Clostridium's YokE-like PH domain-containing protein sets an awkward chemical problem at the site considered here. The surface is largely helical and mostly basic, with arginines and lysines crowding around a single acidic residue, and its greasy patches are small and scattered. A binder has to cover those patches without stranding charge against charge. The binder is a nanobody, a single antibody domain that reaches its target mainly through three loops, CDR1, CDR2 and CDR3. Every structure and every outcome described below is computed; none has been tested at the bench. The target chain may be only one domain of the full protein.

Target sequence: MSKFYNEAIKKLDYDERPLCYLKCSLLTFVCRRGYRPGILIATNKRVFFYELNLGFWHTESFLYEDISSIEEREGILRKSIVMNVNGEEVKICNIISGDVQRFMAIAKDNIKVGRV

Starting nanobody sequence: QVQLVETGGGLVQTGGSLRLSCKASGRTESLLSMGWFRQAPGKERDFVAKIYTFVDYTTYADSVKGRFTISRDNASNMVYLLMNNLKPEDTAVYYCAALAFGSDGGFYESSIDYWGQGTQVTVSS

Predicted structure:
Amino acid sequence: MSKFYNEAIKKLDYDERPLCYLKCSLLTFVCRRGYRPGILIATNKRVFFYELNLGFWHTESFLYEDISSIEEREGILRKSIVMNVNGEEVKICNIISGDVQRFMAIAKDNIKVGRV
Amino acid sequence: QVQLVETGGGLVQTGGSLRLSCKASGRTESLLSMGWFRQAPGKERDFVAKIYTFVDYTTYADSVKGRFTISRDNASNMVYLLMNNLKPEDTAVYYCAALAFGSDGGFYESSIDYWGQGTQVTVSS
């Protein structure tokens, strides 16, 4: 993971640290036309998604204070992660690389700590 | 299946320094983070510092920022707390703490999976 990951971390705030990542696809409730491939990063401030789009870079930000739950789910075909963000379901699937166990643990740690 | 043993506590003058050590043994690969809490007599056990086991990221309580430094040695499974410019209010029993992967909580007293036995630090006026 080099070129796209490096571009993704350039979008972080100056005092923000990447802690772990997943290469995966994202599905949000409001946009269910398909899974969007990208890099998902757990930082000291948020869960950050950098979408891989050939003509257009798109990012999404999920602050830990807005995430009410995060769970691993044994899906029909493969593992997935489901976050509940401000009452909306966000599904993380097609996890190609990255450490799911670390991602889950870091996210749970930061949700419980309460971000200021 | 993880054991934590602290060393390095003692008596020190105000303005002095101490270095606490915590040796982790057993299934240490299961640990997400390690760190320190402290408990003064009649007080709650308070967070001091933590460090992740797989990335160089540390967090400190506001009361110790700039004076205390947490570090780790992955090869030896050691975590250190260097305490500089010690004050009488730093007097407490210091506990090494570890949080495992899969824990259903953060680095809080109620969520910690493993505790050391504690080491006394006394800062004299």

Residues are numbered sequentially along each chain, not by an antibody scheme. On the target, the helical part of the site comprises Gln101, Arg102, Ala105, Ile106, Lys108, Asp109, Lys112 and Val113, flanked by Arg17, Pro18, Leu19, Asn44 and Arg115. The model cannot place the starting nanobody on the target with any confidence, so its contacts cannot be described. This design is the first baseline.

The tyrosine 108 to isoleucine substitution, in the binder's CDR3, is predicted to help. There is no reliable earlier contact for Tyr108, but Ile108 now rests against the target's Val116, the last residue of its chain. A plausible reason is that a purely aliphatic side chain suits an aliphatic neighbor better than a ring carrying a hydroxyl. The substitution is carried forward, and the baseline now contains Ile108.

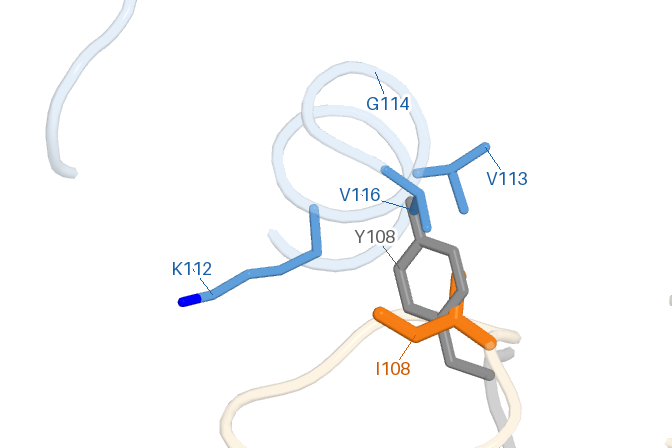
Tyrosine 108 to isoleucine in close-up, with the old side chain gray, the new one orange, and the target's Lys112, Val113, Gly114 and Val116 blue. Throughout, dashed lines are the polar contacts of just the one model drawn; the text goes by what most predictions agree on, which may be fewer bonds.

What tyrosine 52 to tryptophan, in CDR2, produces, where the target is concerned, is far weaker predicted binding. In the baseline, Tyr52 lies against the target's Leu19 and hydrogen-bonds to Asp109 and Asn110. With Trp52 the model no longer finds a dependable placement, so there are no new contacts to compare. Tryptophan is the larger side chain, and it may be too bulky for this setting. The baseline keeps Tyr52.

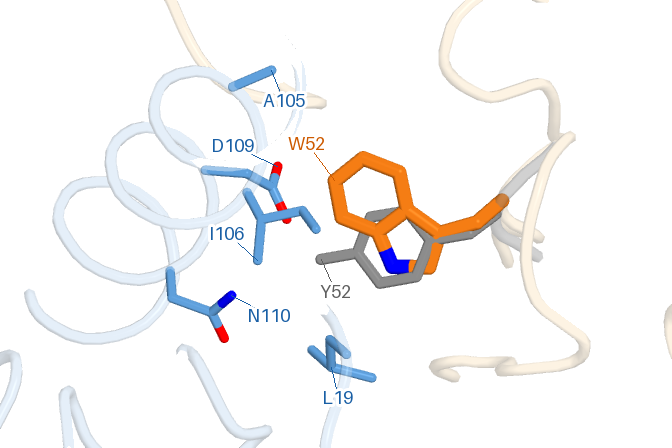
Tyrosine 52 to tryptophan in close-up, with the target's Leu19, Ala105, Ile106, Asp109 and Asn110.

Binding of the target by this binder after glycine 105 to serine is predicted to deteriorate. Gly105, in CDR3, makes only slight contact with the target's Asp109 and Lys112; Ser105 makes equally slight contact with Lys108 instead. Serine adds a small polar group but forms no modelled hydrogen bond with the target. Such minor changes do not really explain the loss. Gly105 stays in the baseline.

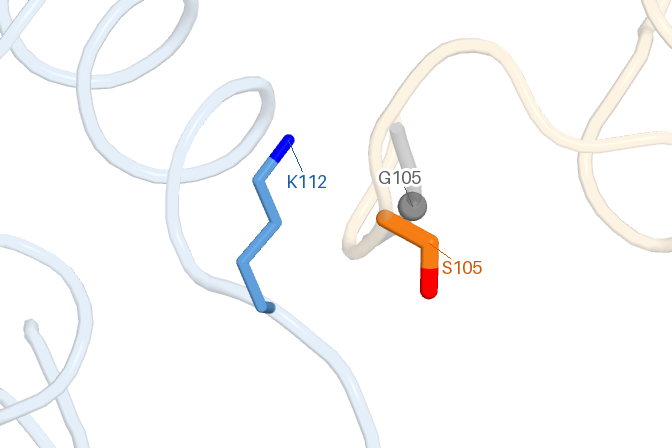
Glycine 105 to serine in close-up, with the target's Lys112.

The phenylalanine 54 to aspartate substitution, in CDR2, seems to hurt, according to the model. Phe54 covers the target's Arg102 and Ile106. Asp54 forms a salt bridge with Arg102 but no longer covers Ile106, while the neighboring Val55 gains contact with Leu19. The charge pairing is chemically sensible, yet it probably cannot replace the nonpolar surface that the phenylalanine supplied. The baseline retains Phe54.

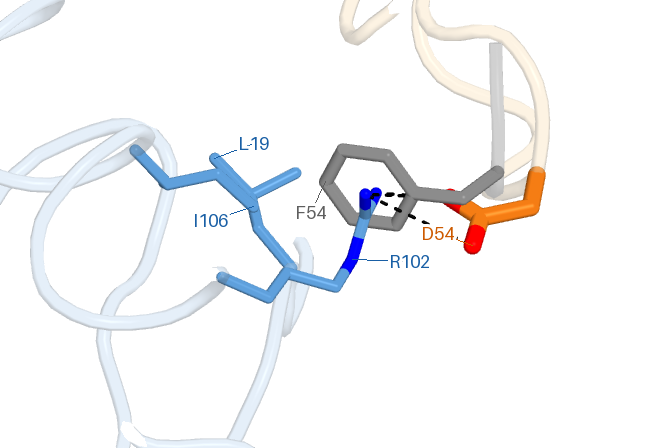
Phenylalanine 54 to aspartate in close-up, with the target's Leu19, Arg102 and Ile106.

What tyrosine 52 to arginine produces, where the target is concerned, is far weaker predicted binding. The substitution removes a side chain that rests on Leu19 and hydrogen-bonds to Asp109 and Asn110, and the model again loses any trustworthy placement. Arginine could in principle attract Asp109, but it lacks the aromatic ring, and its charge is probably a poor substitute for that surface. Tyr52 remains in the baseline.

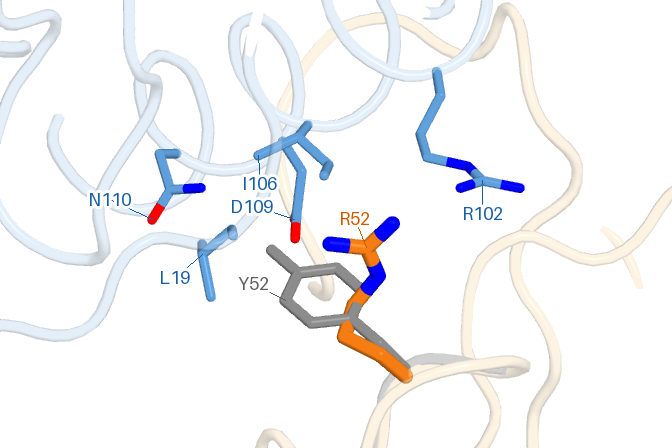
Tyrosine 52 to arginine in close-up, with the variant laid onto the earlier design's pose beside the target's Leu19, Arg102, Ile106, Asp109 and Asn110.

Binding of the target by this binder after glycine 106 to arginine is predicted to deteriorate. Gly106, in CDR3, lightly brushes the target's Asp109, Lys112 and Val113. Arg106 makes fuller contact with Asp109 and Val113, and Tyr52 gains contact with Ile106, but Tyr57 loses its hydrogen bond to Asn44. More contact at the substituted position therefore does not mean a better predicted complex. One possible reason is that a long side chain takes up room that glycine leaves free. The baseline keeps Gly106.

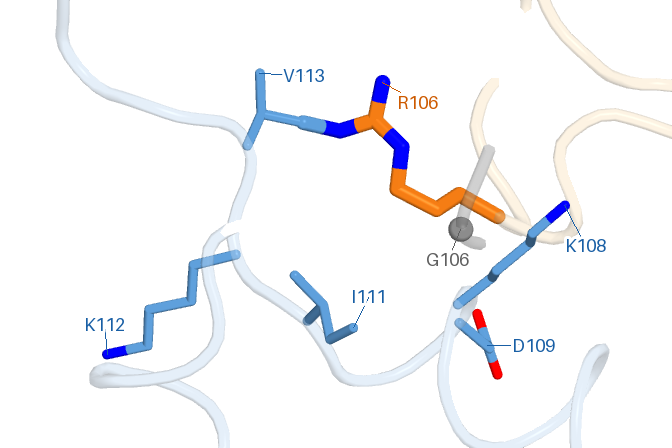
Glycine 106 to arginine in close-up, with the target's Lys108, Asp109, Ile111, Lys112 and Val113.

The leucine 32 to alanine substitution, in CDR1, seems to help a great deal, as the model sees it. Leu32 sits against the target's Ala105, whereas Ala32 only grazes it. The gains lie elsewhere: Tyr52 now rests on Ile106, Val55 on Leu19, and the backbone of Ser103 hydrogen-bonds to Lys108. Tyr52 gives up its hydrogen bond to Asn110. The smaller side chain may relieve crowding and let the other loops settle more closely. The substitution is carried forward, so the baseline now contains Ala32 and Ile108.

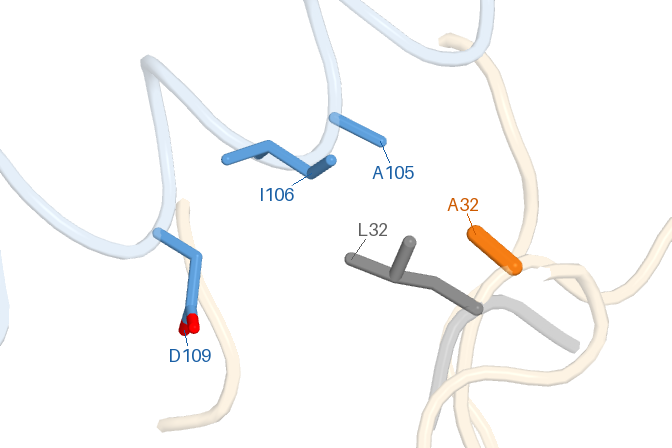
Leucine 32 to alanine in close-up, with the target's Ala105, Ile106 and Asp109.

What aspartate 56 to isoleucine, in CDR2, produces, where the target is concerned, is predicted binding that is essentially unaltered. In both versions the backbone of residue 56 hydrogen-bonds to the target's Arg17. The side chain has no recorded part in that contact, which probably explains why exchanging a charged group for a greasy one matters so little. With no clear gain, Asp56 stays in the baseline.

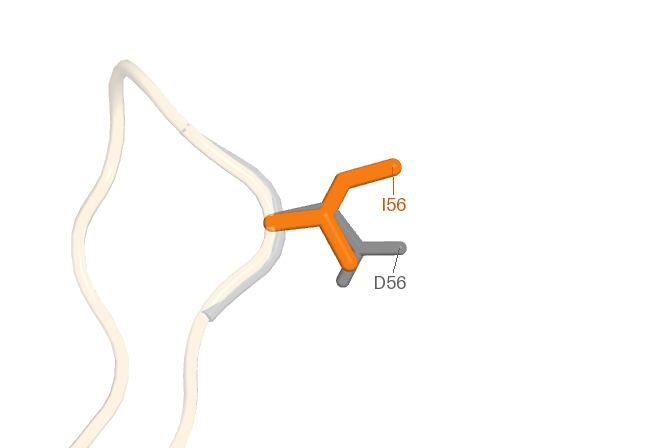
Aspartate 56 to isoleucine in close-up, with no target residue close enough to be drawn.

Binding of the target by this binder after phenylalanine 101 to glutamine is predicted to deteriorate. Phe101, in CDR3, lies across the target's Gln101, Arg102 and Ala105. Gln101 of the binder makes only slight contact with the target's Gln101 and Ala105. The binder's Asp104 gains a salt bridge with Lys108, but this does not rescue the variant. The likely cost is the aromatic surface, which the slimmer, polar glutamine cannot reproduce. The baseline retains Phe101.

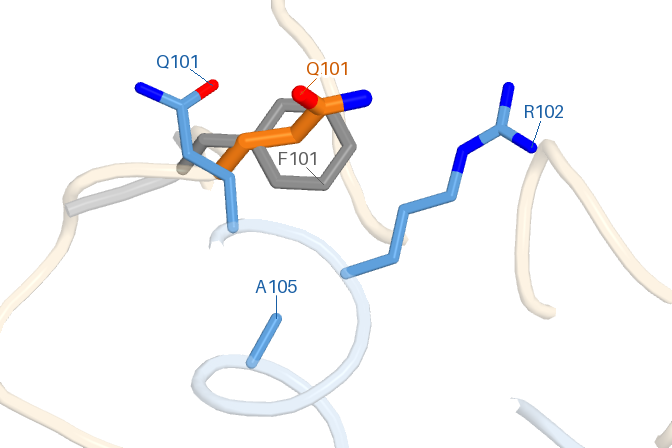
Phenylalanine 101 to glutamine in close-up, with the target's Gln101, Arg102 and Ala105.

The threonine 53 to valine substitution, in CDR2, seems to do nothing of note to predicted binding. Neither Thr53 nor Val53 keeps a lasting contact with the target. The one recorded change is next door, where Tyr52 gains a hydrogen bond to Asn110, without visible benefit. Valine is close to threonine in size, and a side chain that does not meet the target has little chance to influence it directly. Thr53 stays in the baseline.

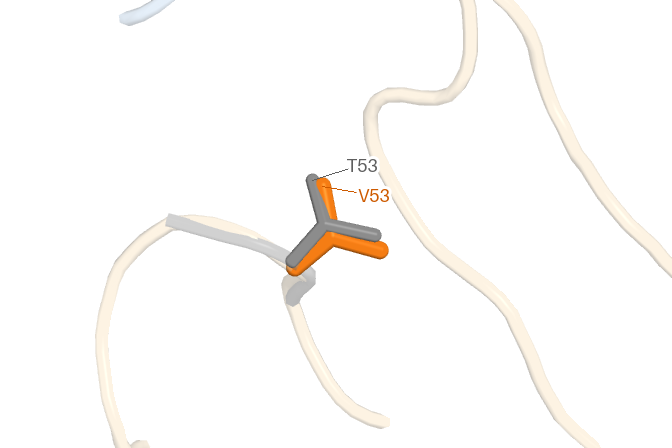
Threonine 53 to valine in close-up, with no target residue close enough to be drawn.

What aspartate 56 to phenylalanine produces, where the target is concerned, is once more predicted binding that is essentially unaltered. This time the backbone hydrogen bond to Arg17 disappears, and Phe56 establishes no lasting contact of its own. That the outcome barely moves suggests that neither the hydrogen bond nor the side chain at this position carries much weight. The baseline keeps Asp56.

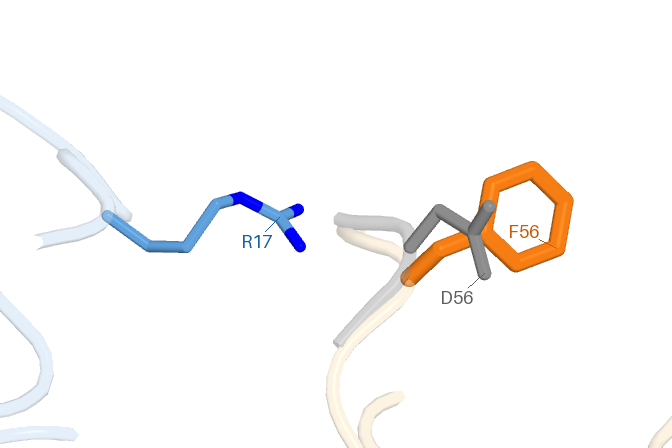
Aspartate 56 to phenylalanine in close-up, with the target's Arg17.

Binding of the target by this binder after phenylalanine 54 to isoleucine is predicted to deteriorate sharply. Ile54 still covers Arg102 and Ile106, just as Phe54 does. Around it, Tyr52 gains contact with Asp109 and a hydrogen bond to Asn110, and Asp104 gains a salt bridge with Lys108, while the backbone of Ser103 loses its hydrogen bond to that lysine. Loss of the aromatic ring may contribute, but these contacts do not account for so large a drop. Phe54 remains in the baseline.

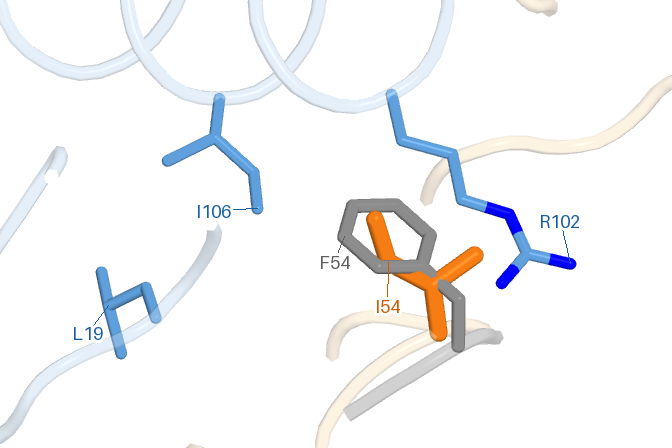
Phenylalanine 54 to isoleucine in close-up, with the target's Leu19, Arg102 and Ile106.

The glycine 106 to glutamate substitution seems to hurt badly, again by prediction. In the current baseline Gly106 lightly touches the target's Lys108 and Asp109; with Glu106 the model finds no reliable placement. Glutamate might have been drawn to the nearby lysines, yet it fares badly, as the oppositely charged arginine did less severely. Bulk at a position held by glycine is a reason that would fit both. The baseline keeps Gly106.

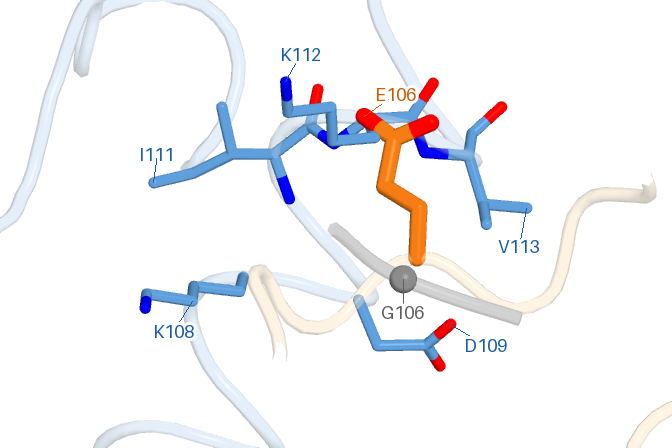
Glycine 106 to glutamate in close-up, with the variant laid onto the earlier design's pose beside the target's Lys108, Asp109, Ile111, Lys112 and Val113.

What tyrosine 52 to aspartate produces, where the target is concerned, is far weaker predicted binding. Tyr52 now rests on Ile106 and hydrogen-bonds to Asp109, and with Asp52 the modelled placement falls apart. Aspartate offers no aromatic surface for Ile106 and sets a negative charge near the target's own Asp109, a probable source of repulsion. Tyr52 stays in the baseline.

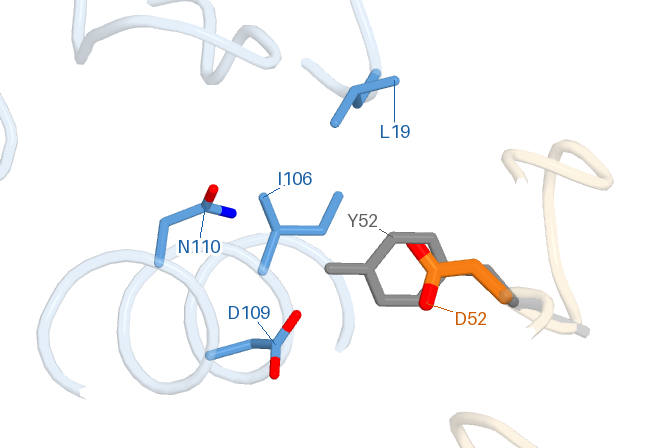
Tyrosine 52 to aspartate in close-up, with the variant laid onto the earlier design's pose beside the target's Leu19, Ile106, Asp109 and Asn110.

Binding of the target by this binder after phenylalanine 54 to alanine is predicted to deteriorate. Ala54 still meets Arg102 but no longer reaches Ile106. Tyr52 gains contact with Asp109 and a hydrogen bond to Asn110, while the backbone of Ser103 loses its bond to Lys108. The shrunken nonpolar surface is a likely reason. Size is not the whole story, though, because the larger isoleucine fares worse still. The baseline retains Phe54.

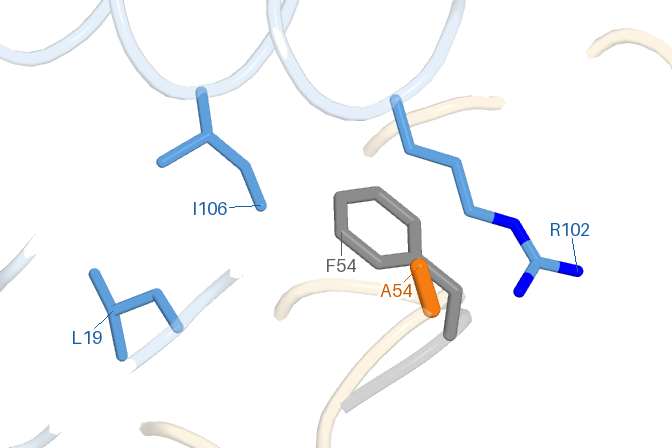
Phenylalanine 54 to alanine in close-up, with the target's Leu19, Arg102 and Ile106.

The tyrosine 52 to tryptophan substitution, now made alongside Ala32, seems to help, in the model's estimate. Tyr52 rests on Ile106 and hydrogen-bonds to Asp109. Trp52 gives up that hydrogen bond but spreads over Ala105, Ile106 and Asp109. Its broader aromatic surface probably compensates. The same substitution fared far worse when residue 32 was leucine, the only difference between the two baselines, so its predicted value depends on that neighbor. Trp52 is carried forward.

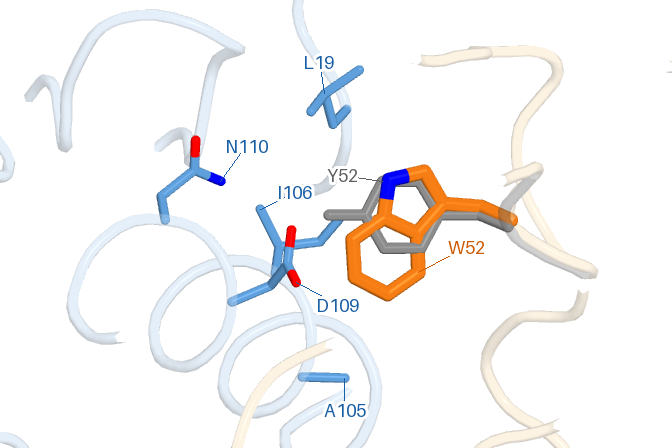
Tyrosine 52 to tryptophan in close-up, with the target's Leu19, Ala105, Ile106, Asp109 and Asn110.

The best design overall therefore combines Ala32, Trp52 and Ile108. It is predicted to bind far better than the starting nanobody, and the model places it with confidence.

Final nanobody sequence: QVQLVETGGGLVQTGGSLRLSCKASGRTESLASMGWFRQAPGKERDFVAKIWTFVDYTTYADSVKGRFTISRDNASNMVYLLMNNLKPEDTAVYYCAALAFGSDGGFIESSIDYWGQGTQVTVSS

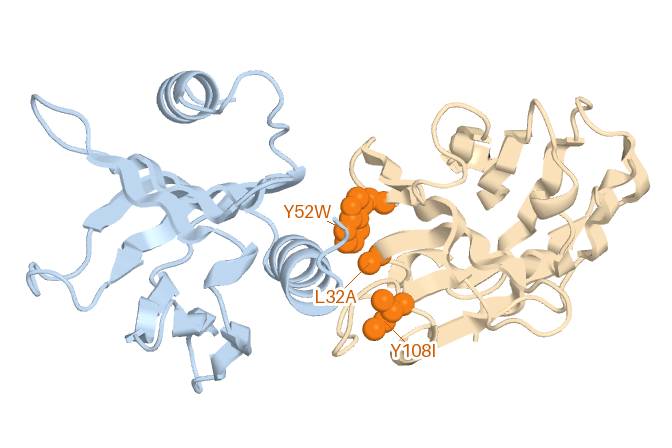
The whole final complex, with the target pale blue, the binder pale orange, and the side chains that differ from the start shown as orange spheres.

The predictions favor a binder that meets this target with broad nonpolar and aromatic side chains from CDR2 and CDR3. Position 52 wants a large aromatic to cover Ala105 and Ile106: tryptophan with alanine at 32, but tyrosine when leucine is there. Charged residues at 52 fail in both directions. Position 54 wants phenylalanine over Arg102 and Ile106; aspartate, alanine and isoleucine all do worse. Position 101 favors phenylalanine over glutamine, and 108 favors isoleucine over tyrosine, with Ile108 resting on Val113 in the final model.

Small residues matter too. Alanine is preferred to leucine at 32, and glycine at 105 and 106, where the larger replacements tried all lose ground. Positions 53 and 56 tolerate change and offer little leverage.

Other modelled contacts, never varied here, complete the interface: Lys50 pairs with Asp109, Tyr57 meets Arg17, Leu19 and Asn44, and Phe47 lies against Arg115. What to avoid is trading aromatic surface for charge, or adding bulk where the loops sit close. A new salt bridge or hydrogen bond is no guarantee of a better prediction.